The target is a heavy-metal-associated domain-containing protein from an unclassified Halobacillus.

Target sequence: MKEMTLKVKEITGPSDKDIITDNLAAVWGVRSTKVNAPLGEVTISYNEEAASRVDIEQAVKNAGFTLI

Starting antibody Fv, with each chain numbered sequentially: VH: QVQLVQSGGEVKKPGASVKVSCKASGYNFLLYIISWVRQAPGQGLEWMGWINALIGKTNYEQKFQGRVTMTTDTSTGTAYMELRSLTSDDTAVYYCAREMGRTDDIYYDGGFDVWGQGTTVTVSS VL: DIQLTQSPDSLAVSLGERATINCKSSQSLFDSRVQKNYLAWYQQKPGQPPKLLIYWASTRFSGVPDRFSGSGSGTDFTLTISSLQAEDVAVYYCQQTNSLPLTFGGGTKVDIK

All structures and effects described here come from computational prediction, not from measurement.

The first mutant, heavy-chain Gly56→Val/Ile106→Gly, outperforms the starting design in silico. Position 56, in CDR-H2, makes no consistent target contact with either residue. In CDR-H3, Ile106 only grazes the target strand at Arg31, Ser32 and Thr33, and glycine still brushes the latter two. The gains lie elsewhere: heavy-chain Ile33 and Leu54 now pack against target Ala26, and heavy-chain Tyr108 hydrogen-bonds to the backbone of target Thr21. Glycine may let the loop settle more closely, though neither swap is tested alone. Both are kept.

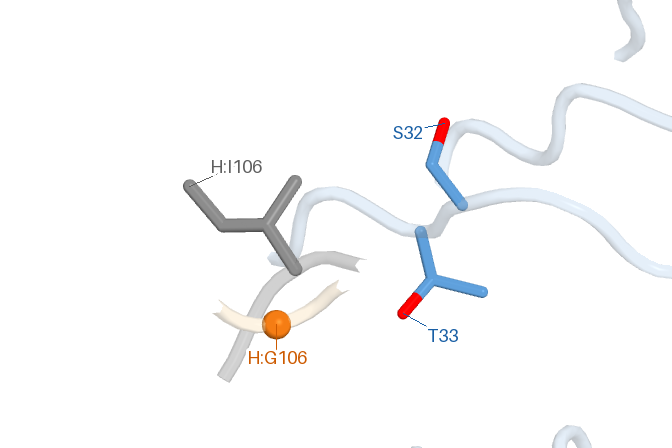
Heavy-chain Ile106→Gly beside target Ser32 and Thr33, with the old side chain in gray, the new one in orange and target residues in blue. Only one of the repeated predictions is pictured each time, with dashes for its possible hydrogen bonds; some don't hold up in repeat predictions, and the text doesn't count them.

Heavy-chain Glu99→Phe with light-chain Asp31→Ile is expected to hurt badly compared with the best design so far. Glu99, in CDR-H3, hydrogen-bonds to target Trp28, while Asp31, in CDR-L1, rests against target Met1 and forms a salt bridge with target Arg31. The mutant cannot be placed confidently on the target, so its contacts are unknown. Neither hydrophobic replacement can supply those polar bonds, which is a plausible cause. The swaps are dropped.

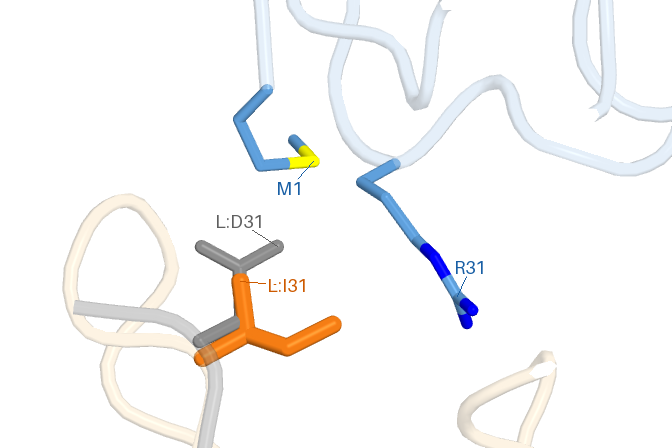
Light-chain Asp31→Ile with target Met1 and Arg31.

Heavy-chain Asn52→Ser/Glu99→Asp outperforms the best design so far by a wide margin in silico. Serine, in CDR-H2, preserves asparagine's hydrogen bond to the backbone of target Ala26. Aspartate gives up the bond to target Trp28 and scarcely reaches it, so that bond is evidently dispensable. Meanwhile, heavy-chain Ile55 gains packing on target Val27, and heavy-chain Lys57 bonds to the backbone of target Ala50. Shorter polar side chains may allow a closer approach, and both are carried forward.

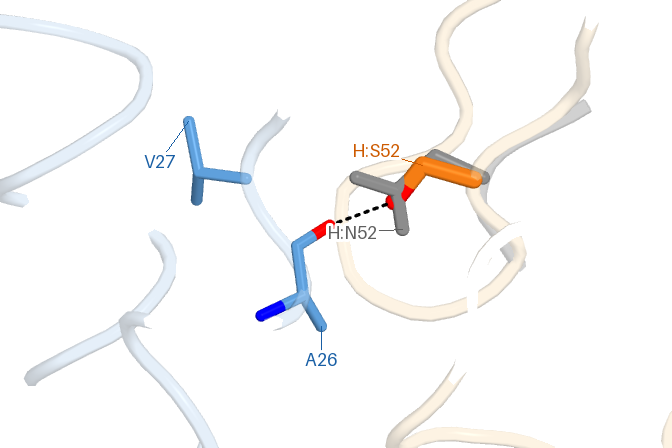
Heavy-chain Asn52→Ser with target Ala26 and Val27.

Heavy-chain Leu31→Phe/Ile33→Gln/Tyr108→Ser underperforms severely in silico. In CDR-H1, phenylalanine retains leucine's contact with target Asp22 but not Asn23, while glutamine keeps isoleucine's packing on target Ala26 and Trp28 and adds a bond to the Trp28 backbone. Tyr108, in this model, bonds to target Trp28 and packs on Arg31; serine loses both, keeps a backbone pairing with Arg31 and bonds to the backbone of target Val30. CDR-H2 also loses contact with target Gln58, Ala59 and Asn62. New hydrogen bonds apparently do not repay the lost packing, and the mutant is discarded.

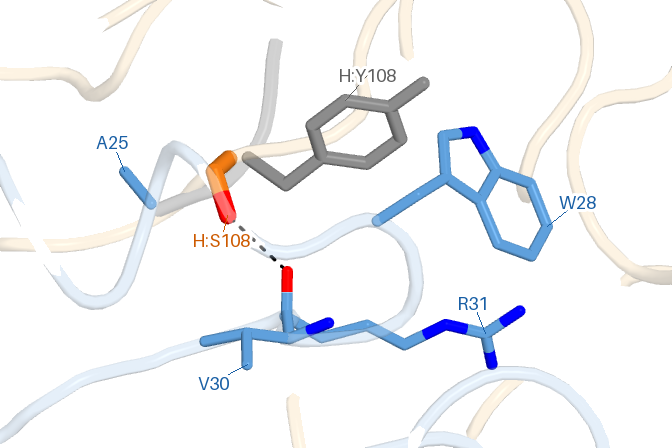
Heavy-chain Tyr108→Ser among target Ala25, Trp28, Val30 and Arg31.

Heavy-chain Asp109→Ser/Gly110→Ala with light-chain Lys36→Ile is expected to help. None of these positions, in CDR-H3 and CDR-L1, touches the target consistently before or after, so the contacts do not explain the gain. An indirect effect on loop shape is possible, since alanine restricts the backbone more than glycine does. With all three swaps, this becomes the best design so far.

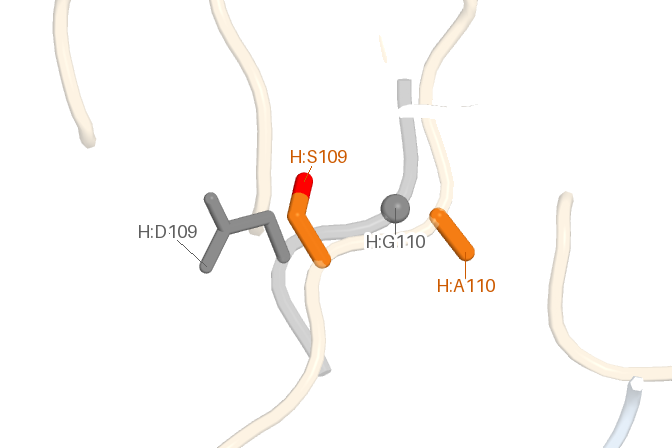
Heavy-chain Asp109→Ser/Gly110→Ala, with no target residue near enough to be drawn.

Combining heavy-chain Lys57→Tyr with light-chain Leu100→Met is expected to hurt considerably. Lys57, in CDR-H2, lies against target Asp55 and forms a salt bridge with it, whereas uncharged tyrosine hardly touches it. In CDR-L3, methionine keeps leucine's packing on target Trp28 but misses Ala50. Heavy-chain Ile55 also leaves target Val27. Losing either the charge pair or the leucine's fit could be responsible, and neither swap is kept.

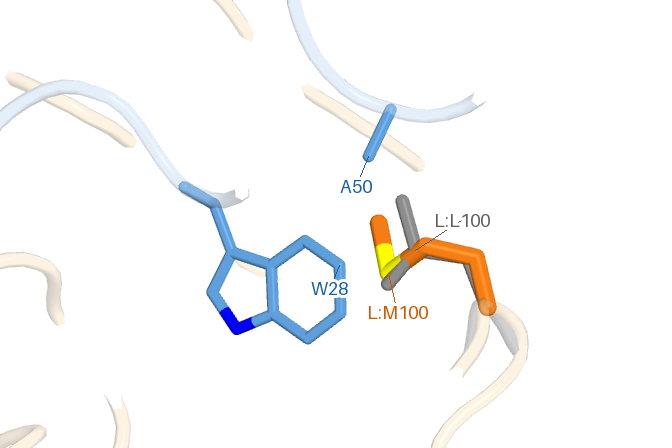
Light-chain Leu100→Met with target Trp28 and Ala50.

Heavy-chain Trp50→Ile with light-chain Tyr38→His also underperforms sharply in silico. Each smaller residue keeps its partner: heavy-chain position 50, in CDR-H2, packs on target Trp28, and light-chain position 38, in CDR-L1, on target Arg31. The losses appear in heavy-chain CDR-H3, where Gly106 no longer pairs with the backbone of target Thr33, Tyr107 leaves target Ser32, and Tyr108 loses its bond to target Thr21. The large aromatics may help support that loop, and the design retains them.

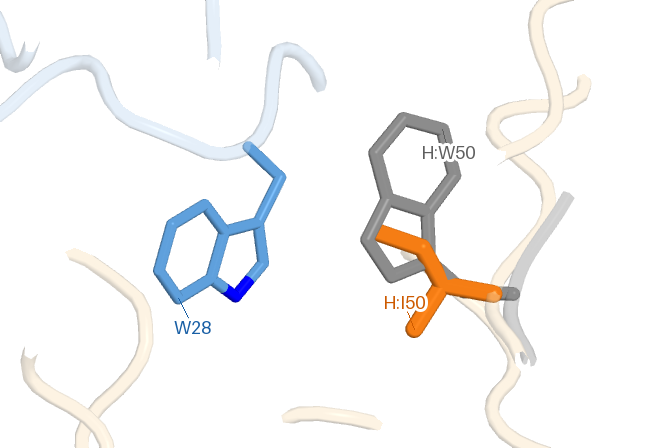
Heavy-chain Trp50→Ile beside target Trp28.

Heavy-chain Leu54→Ile/Arg102→Thr is expected to hurt greatly. Leu54, in CDR-H2, packs between the target helices against Asn23, Ala26, Ala59 and Asn62; isoleucine loses the packing on Asn62 but keeps a backbone bond to it. Arg102, in CDR-H3, forms salt bridges with target Asp18 and Asp22 and leans on Thr21, while threonine merely grazes target Ala25. The antibody shifts, gaining CDR-H3 contacts with target Thr33 and Ala25 but losing others at Ala26 and Gln58. The arginine probably anchors it to the acidic helix, although this pair cannot isolate that role. The mutant is set aside.

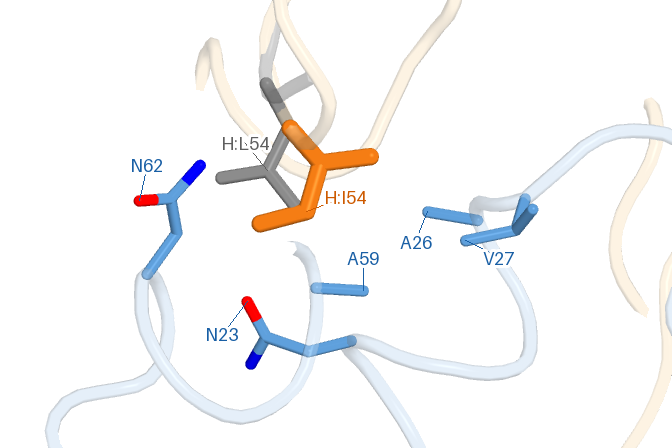
Heavy-chain Leu54→Ile among target Asn23, Ala26, Val27, Ala59 and Asn62.

In silico, heavy-chain Ile55→Gln with light-chain Asp31→Phe underperforms the best design so far. Ile55, in CDR-H2, covers target Val27, Asp55, Gln58 and Ala59, but the more polar glutamine reaches only Val27. Neighbouring heavy-chain Leu54 comes away from target Ala59 and Asn62. Phenylalanine still rests on target Met1 but cannot form the salt bridge to target Arg31. A new bond from the light-chain Thr97 backbone to that arginine seems insufficient compensation, and both swaps are dropped.

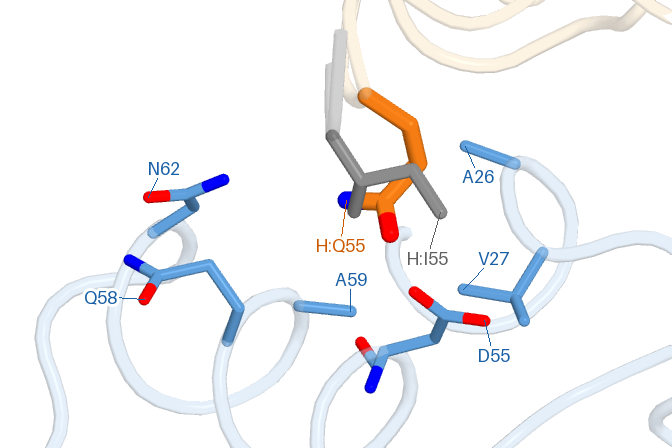
Heavy-chain Ile55→Gln with target Val27, Asp55, Gln58 and Ala59.

Heavy-chain Ile33→Asn/Leu54→Asn/Arg102→Glu is expected to hurt severely. No reliable binding arrangement is predicted, leaving only the old contacts as a guide. The asparagines replace hydrophobic residues that both pack on target Ala26, with Ile33 also meeting target Trp28. Glutamate would put a negative charge where arginine pairs with target Asp18 and Asp22. Repulsion and poorer packing are both reasonable explanations, and none of the swaps is retained.

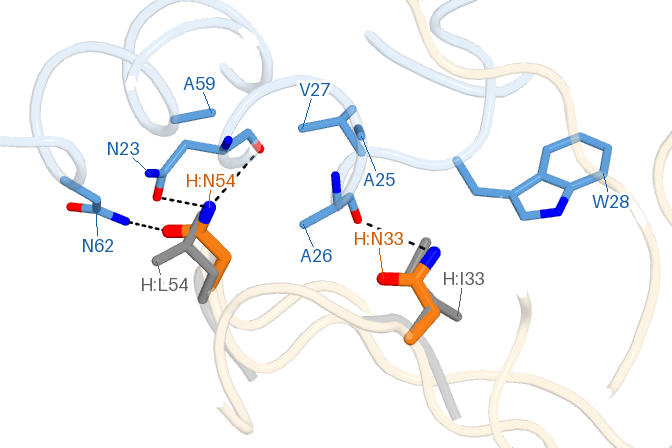
Heavy-chain Ile33→Asn/Leu54→Asn near target Asn23, Ala26, Trp28, Ala59 and Asn62.

Heavy-chain Asp99→Glu/Gly106→Tyr/Tyr107→Phe, all in CDR-H3, underperforms in silico. Glutamate restores the hydrogen bond to target Trp28, and phenylalanine packs on target Ser32 as tyrosine does. Tyr106, however, loses glycine's backbone pairing with target Thr33 and only skims the strand, much like the original isoleucine. Heavy-chain Ser52 and Leu54 also lose their hold on target Ala26. This fits a preference for small residues at heavy-chain positions 99 and 106, without separating the two. The mutant is not kept.

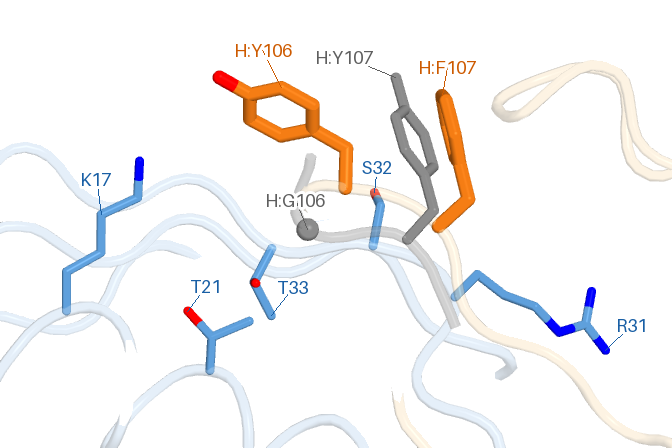
Heavy-chain Gly106→Tyr/Tyr107→Phe near target Thr21, Arg31, Ser32 and Thr33.

A large deficit is expected from heavy-chain Ser52→Asn/Tyr108→Ser, which hurts relative to the best design so far. Asparagine keeps the bond to the backbone of target Ala26, though heavy-chain Ile55 again lacks its contact with target Val27. Tyr108 by now lies between helix and strand, packing on target Leu24, Ala25 and Val30 through Thr33, and hydrogen-bonding to Thr21 and Thr33. Serine manages only bonds to the backbone of target Val30 and Arg31. The missing ring is a likely cost, though the reversal at position 52 may contribute. Both swaps are discarded.

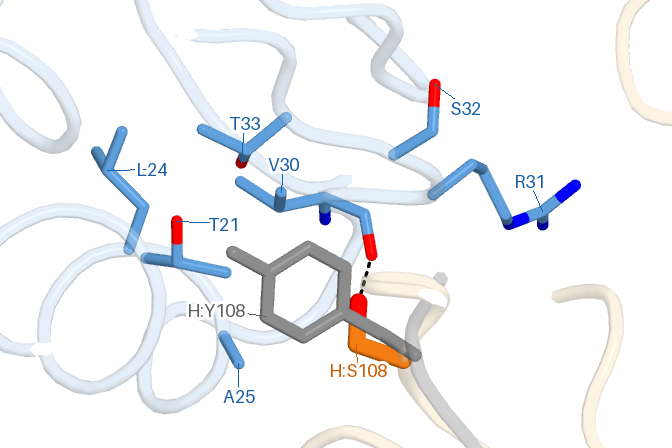
Heavy-chain Tyr108→Ser among target Thr21, Leu24, Ala25 and Val30 through Thr33.

Heavy-chain Leu31→Tyr with light-chain Val34→Ile is expected to hurt. Tyrosine packs on target Asp22 and Asn23 just as leucine does, and isoleucine, in CDR-L1, keeps valine's contact with target Arg31. The contacts therefore offer no explanation. Both mutants with an aromatic at heavy-chain position 31 fall behind, but each carries other swaps. Leucine and valine stay.

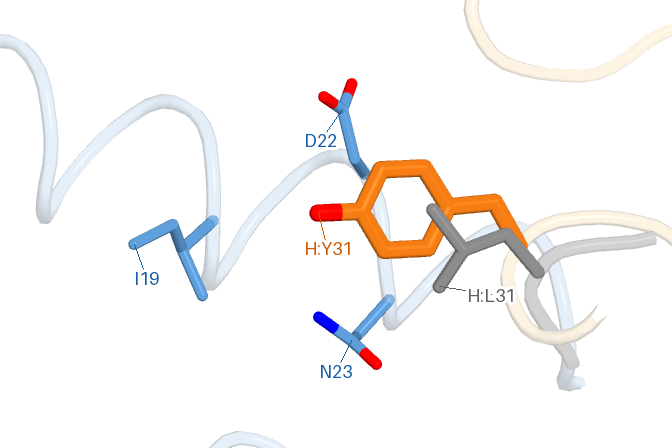
Heavy-chain Leu31→Tyr beside target Ile19, Asp22 and Asn23.

Light-chain Tyr38→Val/Ser99→Arg underperforms by a wide margin in silico. Valine loses tyrosine's packing on target Arg31, presumably because it is too short. In CDR-L3, serine lightly touches target Trp28 and Asn47, while arginine brushes target Asn47 and Glu49 without forming a salt bridge. Heavy-chain Ser52 and Leu54 lose contact with target Ala26, suggesting that the disturbance spreads across the interface. The swaps are dropped.

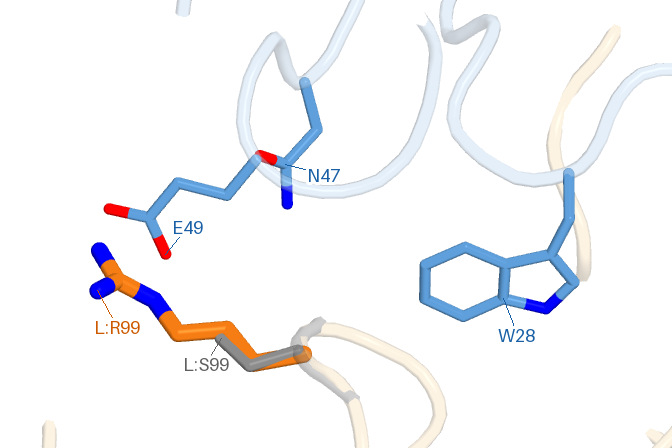
Light-chain Ser99→Arg near target Trp28, Asn47 and Glu49.

Heavy-chain Ser52→Tyr/Asp99→Tyr is expected to hurt substantially. The prediction does not settle on a trustworthy complex. Serine bonds to the backbone of target Ala26 and aspartate sits just at the edge of target Trp28, so two bulky rings may crowd this region. That reading agrees with the earlier mutant carrying phenylalanine at heavy-chain position 99. The small residues remain.

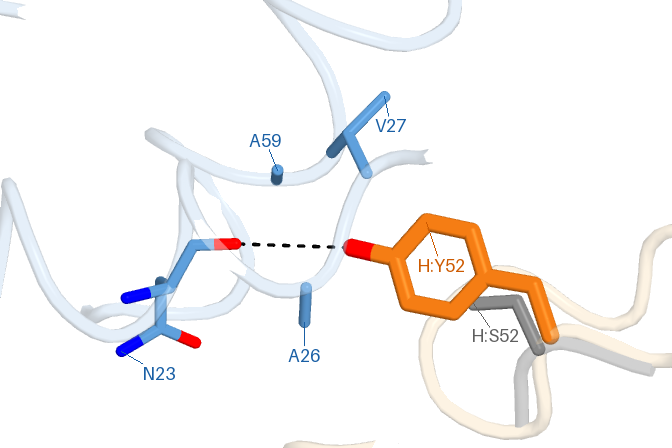
Heavy-chain Ser52→Tyr near target Asn23, Ala26, Val27 and Ala59.

Light-chain Asp31→Tyr/Tyr38→Lys underperforms heavily in silico. Its placement is too uncertain for new contacts to be assigned. Both original residues engage target Arg31, one by charge and the other by packing. The swaps remove the negative partner and bring a positive charge near the arginine, which would plausibly repel it. Neither is kept.

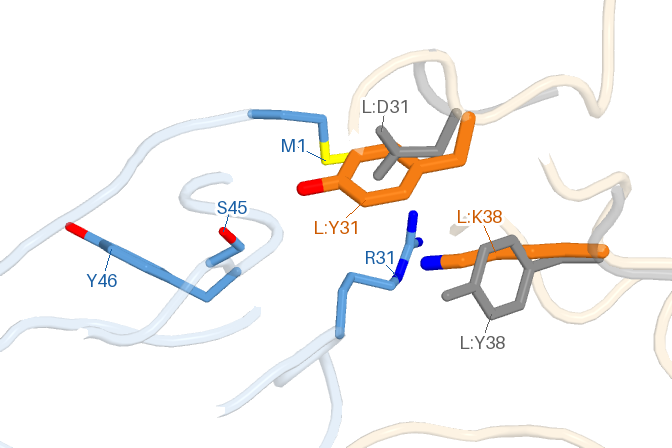
Light-chain Asp31→Tyr/Tyr38→Lys, overlaid on the earlier design's pose, with target Met1, Arg31, Ser45 and Tyr46.

The best design overall carries heavy-chain Asn52→Ser/Gly56→Val/Glu99→Asp/Ile106→Gly/Asp109→Ser/Gly110→Ala and light-chain Lys36→Ile. It far outperforms the starting design in silico, and its interface is predicted with confidence.

Final sequence: VH: QVQLVQSGGEVKKPGASVKVSCKASGYNFLLYIISWVRQAPGQGLEWMGWISALIVKTNYEQKFQGRVTMTTDTSTGTAYMELRSLTSDDTAVYYCARDMGRTDDGYYSAGFDVWGQGTTVTVSS VL: DIQLTQSPDSLAVSLGERATINCKSSQSLFDSRVQINYLAWYQQKPGQPPKLLIYWASTRFSGVPDRFSGSGSGTDFTLTISSLQAEDVAVYYCQQTNSLPLTFGGGTKVDIK

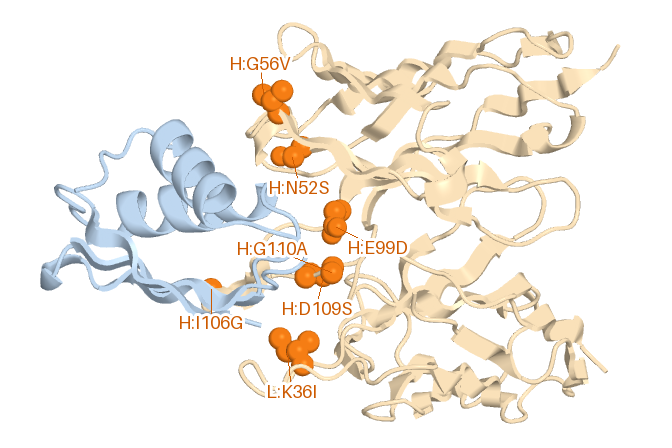
The whole final complex, with the target in pale blue, the antibody in pale orange and side chains that differ from the start as orange spheres.

Because every mutant combines swaps, the preferences at single positions are inferences. The predictions favor a hydrophobic surround for target Trp28, supplied by heavy-chain Ile33 and Trp50 and light-chain Leu100 and Leu102. They favor aliphatic residues at heavy-chain positions 31, 54 and 55 against the target helices, and tyrosine at heavy-chain position 108 between helix and strand. Charges are best matched: heavy-chain Arg102 with target Asp18 and Asp22, heavy-chain Lys57 with target Asp55, and light-chain Asp31 with target Arg31, which light-chain Val34, Tyr38 and Asn98 also engage.

Where the antibody approaches closely, the predictions favor small residues: heavy-chain Ser52 at the target Ala26 backbone, Asp99 beside target Trp28, and Gly106 paired with target Thr33. They argue against bulky rings at those positions, against removing or reversing the paired charges, against shrinking the large aromatics, and against trading broad packing for an extra hydrogen bond.